# Mutations at the interface between a nanobody and a DUF433 protein

The surface covered by the starting nanobody was largely helical, with hydrophobic side chains lying beside charged and polar ones. It belonged to a DUF433 domain-containing protein from Candidatus Sulfopaludibacter sp. SbA4. All complexes described here were modelled, and every binding outcome was a prediction drawn from those models rather than a measurement.

Target: MIEMPTDPCIEIRNQGYYLAGSRISLDSVAYALKRGQTVEEILEDFPVIENRQRLEGAIAFIQAHPVEVDAYLAEQAERYEELRKQNPPSPELLERIRRYRESKGLKSA

Starting nanobody: QVQLQESGGGLVQPGGSLRLSCAASGTGGLSFFAGWYRQAPGKERELVASISTGGSTSYAESVEGRFTISRDNVKNTLYLQMNSLKPEDTAMYYCRDLISGSWGQGTQVTVSS

Folding the sequences together gives this model.
């Protein structure tokens, strides 16, 4: 796992980085931003974040460490692909994901 | 804050190409995520493409394979190469800093025979 600088808004747990005091991963925030979601839209989609300042702290972390964050996100994408091959999602889950991605109109590279 | 200025729009025949540019100025330049939106008359703005500092991209299905987003982090400039243009691509195109939410003024692309 790519080692990133410490920050009060970010916690290291198991195999990833999370917003401190929540179950929301840094990956989730980064990919929401990549899809063009605003802070307001992210708070609506992830109400467990609970406050704007915590989300804004995570965004500031992404901005401050772009090389490390890009490398970390690439590493996590590879790990997700390996886990998916070992434990493939059900057809029903795949259909829900497909419908969600269609509703957002974007396809990740 | 960041200021964004688009250029490169124009009138082009179907099947043609255009390259849009977006110059970012002000504090910090382009943020970690930046993107292009478009808005046809009477429609909502839609995200066309986005890109990270390290080059990770996303595209709307309607443009995938035809458009290529890129960025120059030294010049703080965002680009959209638009190939195989169709009349449906006619819209005002906007550059956006996806972190700050800042918008450019827009550049018109018109695809017409």
């Amino acid at each position: 796992m790519i080692e990133m600088p410490t920050d009060p808004c970010i916690e290291i747990r198991n195999q990833g980085y999370y917003l401190a005091g929540s179950r929301i991963s840094l990956d989730s925030v980064a990919y929401a931003l990549k899809r063009g979601q605003t802070v307001e839209e992210i708070l609506e989609d992830f109400p467990v974040i609970e406050n704007r300042q915590r989300l804004e702290g995570a965004i500031a972390f992404i901005q401050a460490h772009p090389v490390e964050v890009d490398a970390y996100l690439a590493e996590q994408a590879e790990r997700y692909e390996e886990l998916r091959k070992q434990n493939p999602p059900s057809p029903e889950l795949l259909e829900r994901i497909r419908r969600y991605r269609e509703s957002k109109g974007l396809k990740s590279a | 804050q960041v200021q964004l200025q688009e250029s490169g729009g124009g009138l082009v025949q179907p099947g043609g190409s255009l390259r849009l540019s977006c110059a970012a100025s002000g504090t910090g330049g382009l943020s970690f995520f930046a993107g292009w939106y478009r808005q046809a008359p009477g429609k909502e703005r839609e995200l066309v493409a986005s890109i990270s500092t390290g080059g990770s991209t996303s595209y709307a299905e309607s443009v995938e394979g035809r458009f290529t987003i890129s960025r120059d982090n030294v010049k703080n400039t965002l680009y959209l190469q638009m190939n195989s243009l169709k009349p449906e691509d006619t819209a005002m195109y906007y550059c956006r800093d996806l972190i700050s939410g800042s918008w450019g003024q827009g550049t018109q692309v018109t695809v017409s025979s």

Residues were numbered sequentially along each chain, not by an antibody convention. One part of the site comprised target Ala30, Leu33, Lys34 and Arg35, and the other ran from Ile59 to Asp70. In the binder's CDR1, Phe33 lay against the first part and Phe32 against the second, while CDR2 and Ile99 of CDR3 touched both. Each candidate was made from, and compared with, the current lead, initially the starting nanobody.

## Thr53→Leu + Thr57→Ala

In the binder's CDR2, Thr53 rested on target Pro66 and Thr57 grazed target Lys34. By the model's reckoning, the candidate with Leu53 and Ala57 was a weaker binder than the current lead. It had no reliable pose, and the effects of the two mutations could not be separated here.

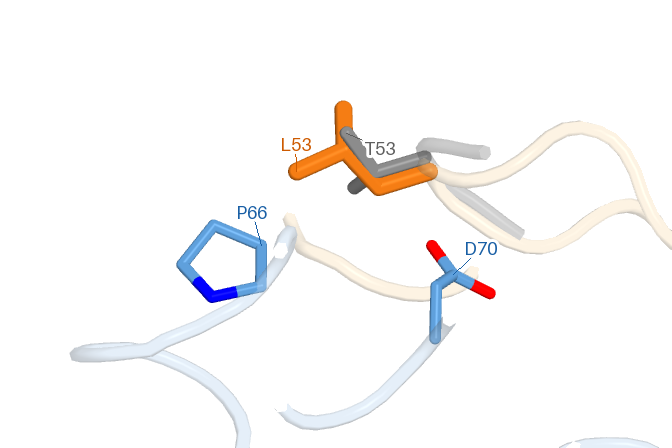
Thr53→Leu overlaid on the earlier pose near target Pro66 and Asp70, with the old side chain gray, the new one orange and target residues blue. Here and below, any dashes link polar atoms that lie close in one sampled model; a bond that most other predictions lack is treated as absent in the text.

## Tyr59→Ser

Binder Tyr59, in CDR2, had no persistent contact with the target. Predicted binding after Tyr59→Ser was worse than that of the current lead, and the complex could not be modelled with confidence. The contacts did not explain this, although the ring may have supported the nanobody's own structure.

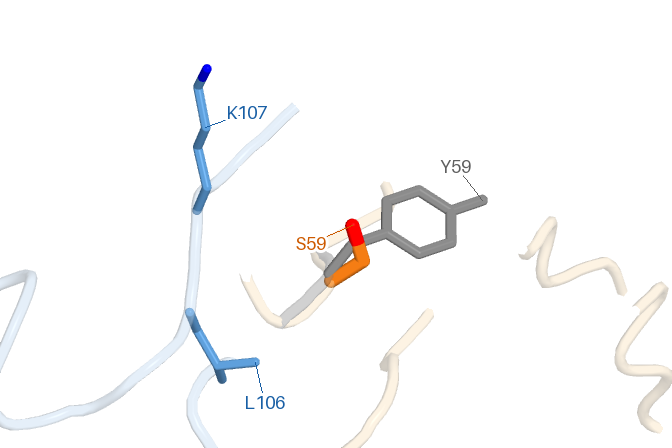
Tyr59→Ser overlaid on the earlier pose, with target Leu106 and Lys107.

## Thr57→Ile

Binder Thr57, at the fringe of target Lys34, was exchanged for the larger, hydrophobic isoleucine. Computed affinity decreased relative to the current lead. No dependable pose emerged, possibly because the position had little room for added bulk.

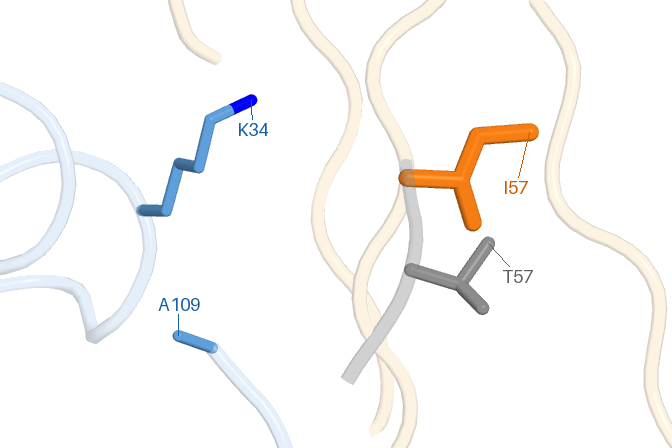
Thr57→Ile with target Lys34 and Ala109.

## Thr57→Ala

The same threonine, with its marginal contact to target Lys34, was shortened to alanine. In simulations of the complex, this candidate bound far more favorably, and it became the current lead.

Ala57 itself still only brushed Lys34. The gains lay elsewhere: binder Phe32 reached target Leu73, and binder Ser58 formed a hydrogen bond to Lys34. Removing the branched side chain probably let the binder settle more closely onto the target. The result also cast suspicion on Leu53 in the earlier double mutant.

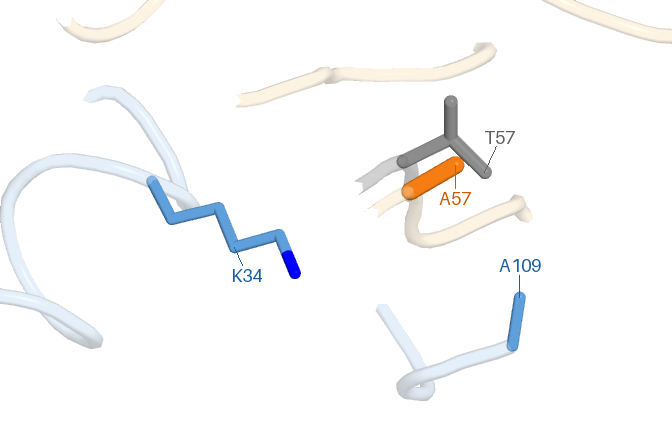
Thr57→Ala with target Lys34 and Ala109.

## Phe33→Leu

Binder Phe33, in CDR1, lay against target Ala30, Leu33 and Lys34. Its replacement by leucine gave a much worse predicted binder, with no well-defined pose. Although also hydrophobic, leucine presumably could not cover this patch as a broad, flat aromatic ring did.

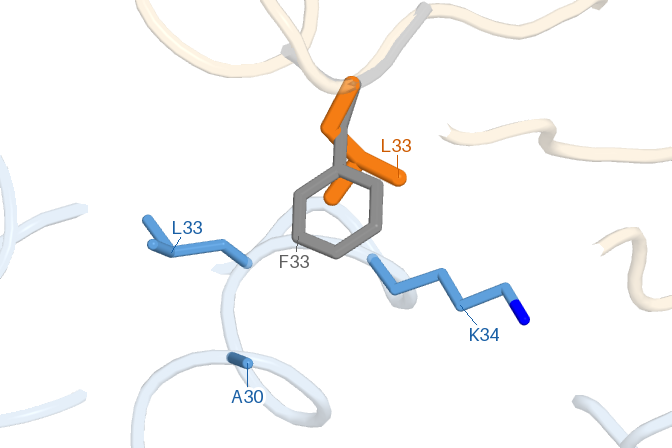
Phe33→Leu overlaid on the earlier pose, with target Ala30, Leu33 and Lys34.

## Ser52→Asp

Binder Ser52, in CDR2, was hydrogen-bonded to target Asp70. The predicted effect of Ser52→Asp was much weaker binding. The model found no convincing placement, consistent with exchanging a hydrogen-bond donor for a carboxylate that would repel Asp70.

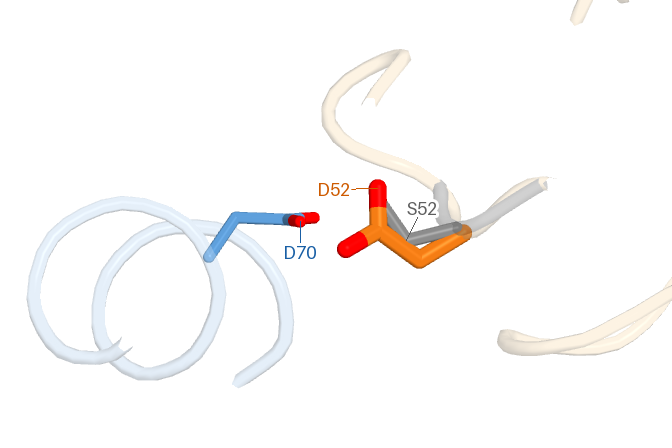
Ser52→Asp overlaid on the earlier pose, with target Asp70.

## Ser52→Arg

The serine bonded to target Asp70 was next replaced by positively charged arginine. The model judged this candidate a far weaker binder than the current lead, and its pose was uncertain. A salt bridge was chemically conceivable, but with both charges disfavored, the position appeared to need a small, neutral hydroxyl side chain.

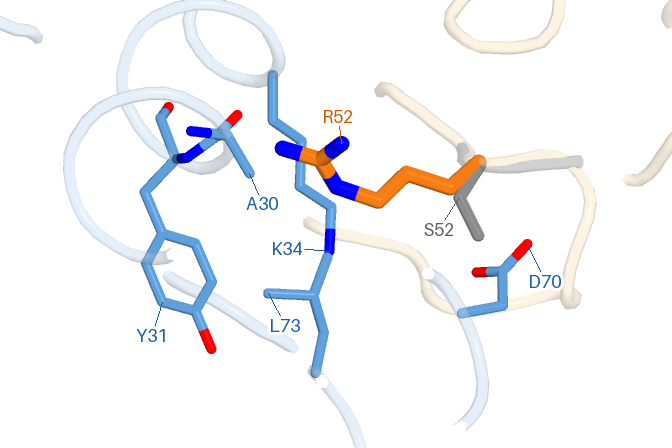
Ser52→Arg overlaid on the earlier pose, with target Ala30, Tyr31, Lys34, Asp70 and Leu73.

## Phe32→Leu

Binder Phe32, in CDR1, contacted target Ile62, Pro66, Val69, Asp70 and Leu73, and its backbone was hydrogen-bonded to Gln63. Predicted binding after Phe32→Leu was about on par with that of the current lead, which was retained.

Leu32 kept most of the packing but lost Leu73 and the bond to Gln63. Binder Ile99 gained target Ile62, while binder Phe33, Ser50 and Thr53 lost their respective contacts with target Leu33, Lys34 and Pro66. This patch seemed to accept either hydrophobic side chain, although the contacts did not explain why the losses cost so little.

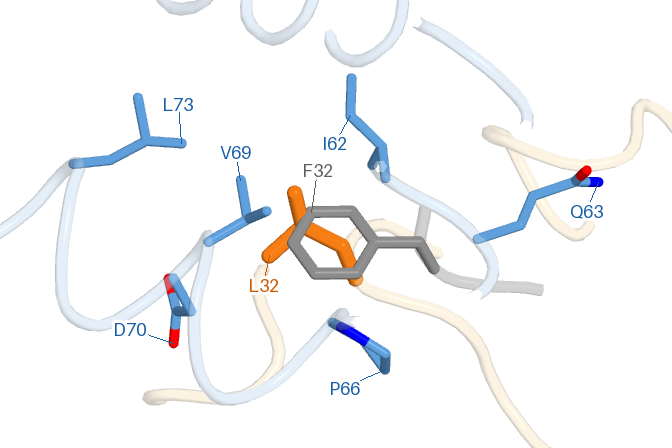
Phe32→Leu with target Ile62, Gln63, Pro66, Val69, Asp70 and Leu73.

## Ser52→Asp + Ala57→Thr

Binder Ser52 bonded to target Asp70, and Ala57 skimmed target Lys34. With aspartate at the first position and threonine restored at the second, computed affinity fell sharply relative to the current lead. No reliable pose was found. Each residue had already proved unfavorable separately, and neither evidently compensated for the other.

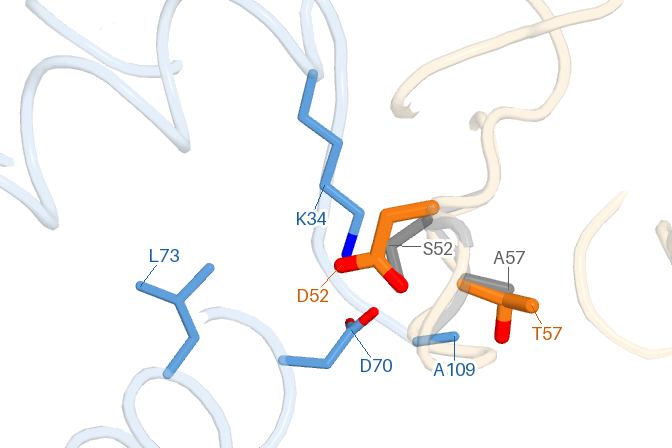
Ser52→Asp + Ala57→Thr overlaid on the earlier pose, with target Lys34, Asp70, Leu73 and Ala109.

## Leu98→Trp

In the current lead, Leu98 of CDR3 packed against target Lys34. The Leu98→Trp candidate bound far less favorably in simulation and could not be placed with confidence. The indole ring may have been too large for the space beside that lysine.

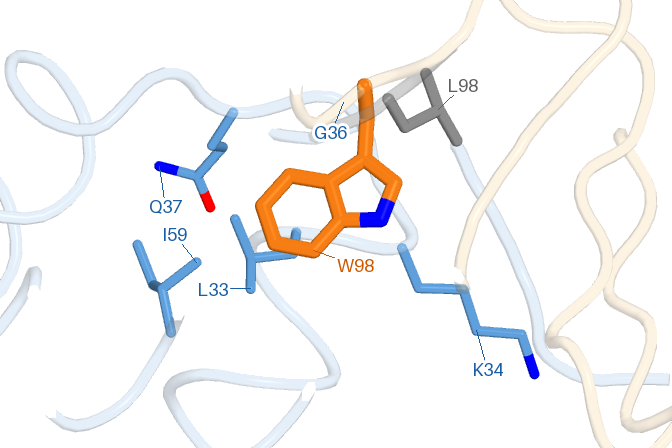
Leu98→Trp overlaid on the earlier pose, with target Leu33, Lys34, Gly36, Gln37 and Ile59.

## Gly54→Thr + Tyr59→Phe

The backbone of binder Gly54 was hydrogen-bonded to target Asp70, whereas binder Tyr59 had no lasting partner on the target. Threonine and phenylalanine in their places made a much worse predicted binder, without a dependable pose. Glycine allows backbone angles that threonine resists, so the CDR2 turn may have been distorted, but neither mutation was tested alone.

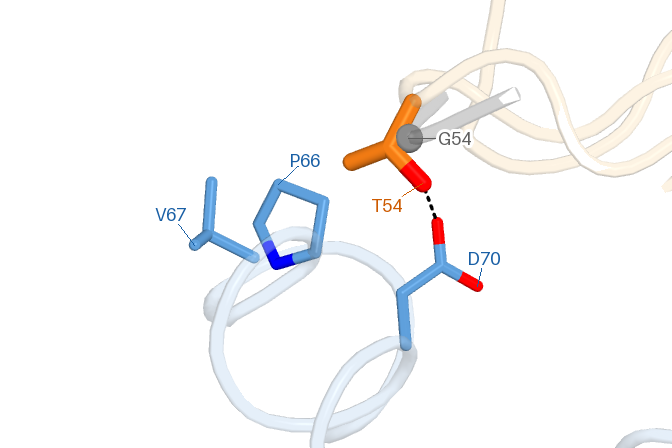
Gly54→Thr with target Pro66, Val67 and Asp70.

## Thr53→Val + Ala57→Gly

Binder Thr53 sat on target Pro66, and Ala57 lay at the edge of target Lys34. The expected effect of changing them to valine and glycine was much weaker binding, and the modelled pose was unresolved. Valine removed a hydroxyl while preserving shape, and glycine may have loosened the backbone. Either could have been responsible.

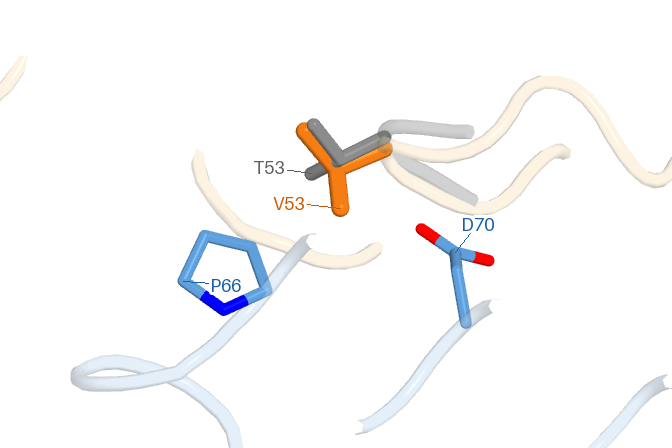
Thr53→Val overlaid on the earlier pose, with target Pro66 and Asp70.

## Ser31→Leu + Ser58→Tyr

Binder Ser31, in CDR1, lightly touched target Gln63, and Ser58, in CDR2, was hydrogen-bonded to target Lys34. By the model's estimate, the candidate with Leu31 and Tyr58 was a far weaker binder than the current lead. No convincing complex emerged. Both mutations added bulk, so crowding at either site was plausible.

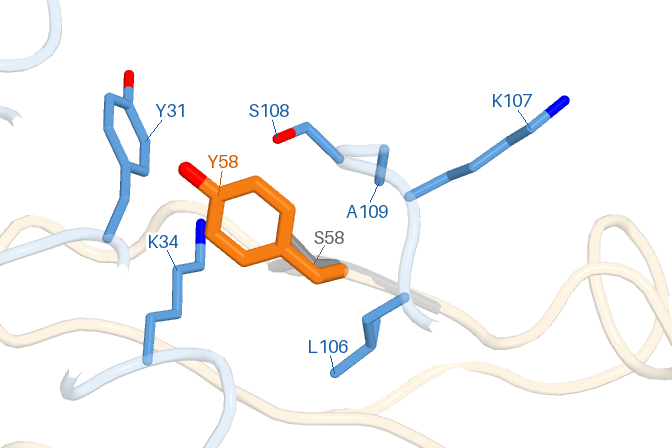
Ser58→Tyr overlaid on the earlier pose, with target Tyr31, Lys34 and Leu106 through Ala109.

## Ser58→Leu

Binder Ser58, hydrogen-bonded to target Lys34, was replaced by leucine alone. Predicted binding was better than that of the current lead, and the candidate took its place, carrying Ala57 and Leu58.

Leu58 gave up the hydrogen bond and packed against target Lys34 and Arg35. Both residues have hydrocarbon stems beneath their charged tips, and covering these probably repaid more than an exposed hydrogen bond had provided.

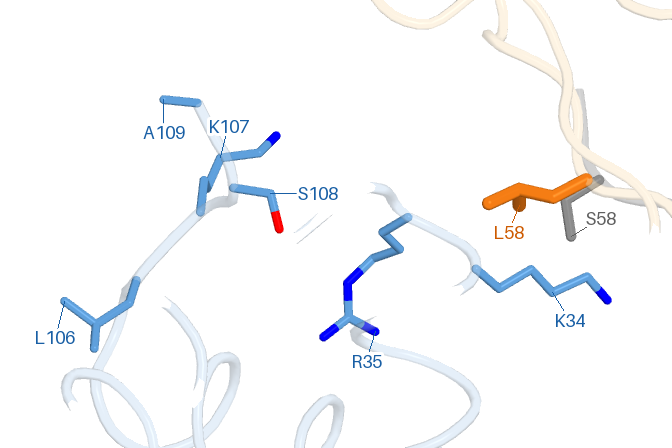
Ser58→Leu with target Lys34, Arg35 and Leu106 through Ala109.

## Ala57→Asp

Binder Ala57, still in only glancing contact with target Lys34, was changed to aspartate. Modelled affinity dropped steeply against the current lead, and no reliable pose remained. The nearby positive charge offered no apparent rescue. As with threonine and isoleucine, a side chain larger than a methyl group seemed to fit poorly.

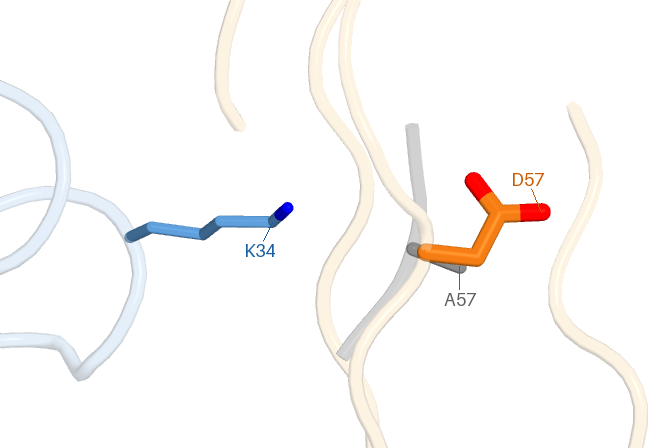
Ala57→Asp overlaid on the earlier pose, with target Lys34.

## Ser31→Tyr + Ser50→Gly

In the current lead, Ser31 was hydrogen-bonded to target Gln63, and Ser50 of CDR2 to the backbone of target Lys34. In simulations, the candidate with Tyr31 and Gly50 bound much less favorably, and its placement was uncertain. Both serine hydroxyls were removed and a large ring introduced, so no single cause could be assigned.

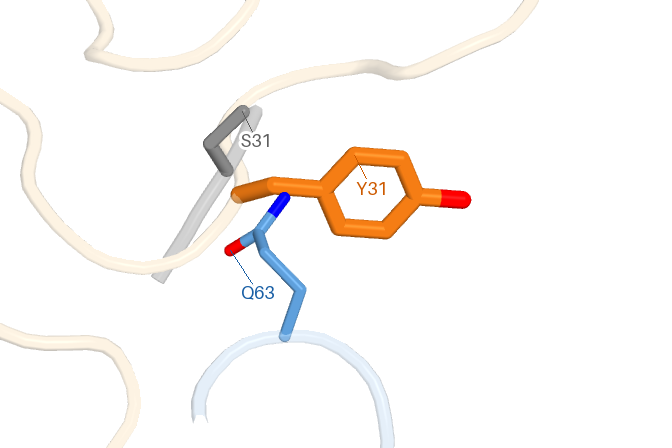
Ser31→Tyr overlaid on the earlier pose, with target Gln63.

## Ser31→Gly + Phe33→Tyr

Binder Ser31 bonded to target Gln63, while Phe33 covered target Ala30, Leu33 and Lys34. Glycine and tyrosine at these positions gave a better predicted binder, which became the current lead and retained Ala57 and Leu58.

Tyr33 preserved the ring's packing and added a hydrogen bond to the backbone of Ala30. Gly31 made only faint contact with Gln63, and binder Ile99 lost target Leu33. The new bond was a plausible source of the gain, but freedom at Gly31 could also have contributed, as the mutations were not separated.

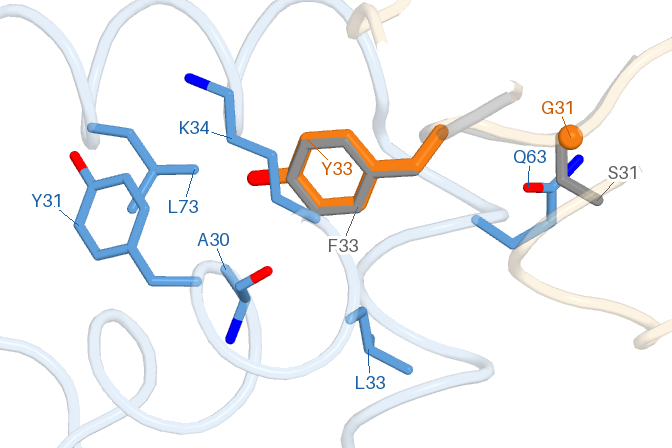
Phe33→Tyr + Ser31→Gly, with the old binder overlaid on the new pose, beside target Ala30, Tyr31, Leu33, Lys34, Gln63 and Leu73.

## Ser50→Trp

Binder Ser50 was hydrogen-bonded to the backbone of target Lys34. The computed effect of Ser50→Trp was far weaker binding, with no dependable pose. Tryptophan would have removed the hydroxyl and forced a large ring into a close approach to the target's main chain.

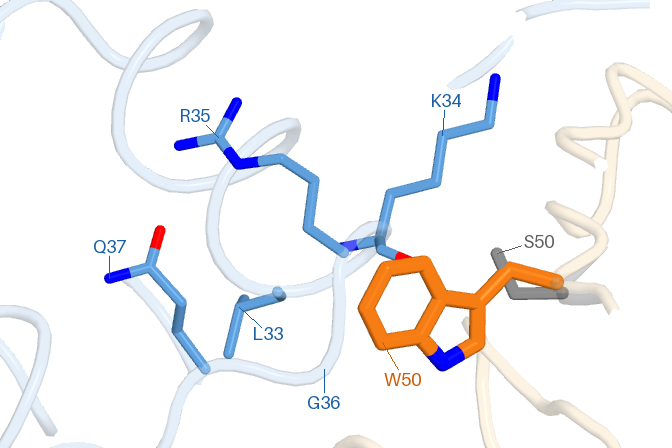
Ser50→Trp overlaid on the earlier pose, with target Leu33, Lys34, Arg35, Gly36 and Gln37.

## Gly31→Leu + Phe32→Arg

Binder Gly31 grazed target Gln63, and Phe32 lay on the patch from target Ile62 to Leu73. The model rated the candidate with Leu31 and Arg32 a much weaker binder than the current lead and could not position it reliably. A charge on that largely hydrophobic patch was probably costly, though Leu31 may have shared the responsibility.

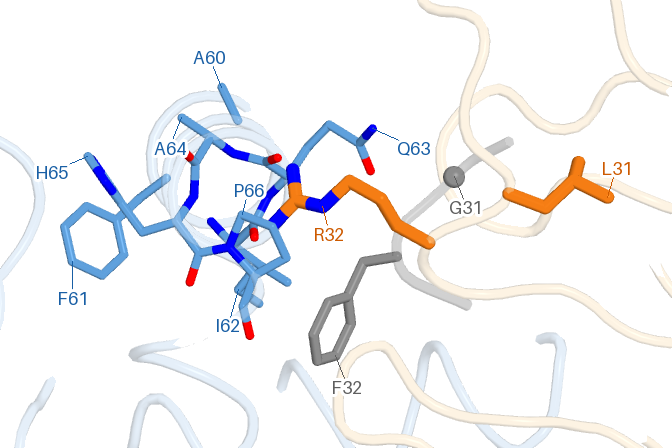
Phe32→Arg + Gly31→Leu overlaid on the earlier pose, with target Ala60 through Pro66.

## The final design

The best design carried Ser31→Gly + Phe33→Tyr + Thr57→Ala + Ser58→Leu. It was predicted to bind far better than the starting nanobody, and its interface was modelled with confidence.

Final nanobody: QVQLQESGGGLVQPGGSLRLSCAASGTGGLGFYAGWYRQAPGKERELVASISTGGSALYAESVEGRFTISRDNVKNTLYLQMNSLKPEDTAMYYCRDLISGSWGQGTQVTVSS

This interface also included the target's C-terminal segment. The backbones of binder Ala57, Tyr59 and Glu61 paired with those of target Ala109, Lys107 and Gly105, respectively, in the manner of a β-sheet. Binder Leu58 now packed against target Lys34 and Leu106, and binder Arg96 bonded to the backbone of target Gly36. The strand pairing could not be traced to any one mutation.

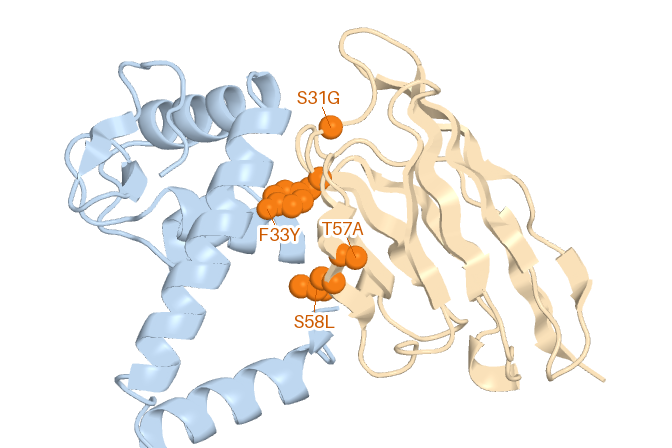
The final complex, with the target pale blue, the binder pale orange and side chains differing from the start shown as orange spheres.

## What the target asked of a binder

The predictions favored two hydrophobic anchors in CDR1. At binder position 33, an aromatic ring suited target Ala30, Leu33 and Lys34, with tyrosine able to bond to the backbone as well. At position 32, phenylalanine or leucine served for the patch around target Ile62, Pro66 and Val69.

In CDR2, the models favored small residues where the chains approached closely: serine at 50 for the backbone of target Lys34, serine at 52 for target Asp70, and alanine at 57. Leucine suited position 58, over the stem of Lys34, and tyrosine was preferred to serine at 59. Evidence for Gly31, Thr53 and Gly54 came only from combined mutations and was less certain.

The predictions disfavored losing the ring at 33, placing either charge at 52, enlarging 57, and introducing tryptophan at 50 or 98. Charges added opposite target Lys34 or Asp70 brought no predicted benefit. On this surface, close fit appeared to count for more than charge pairing.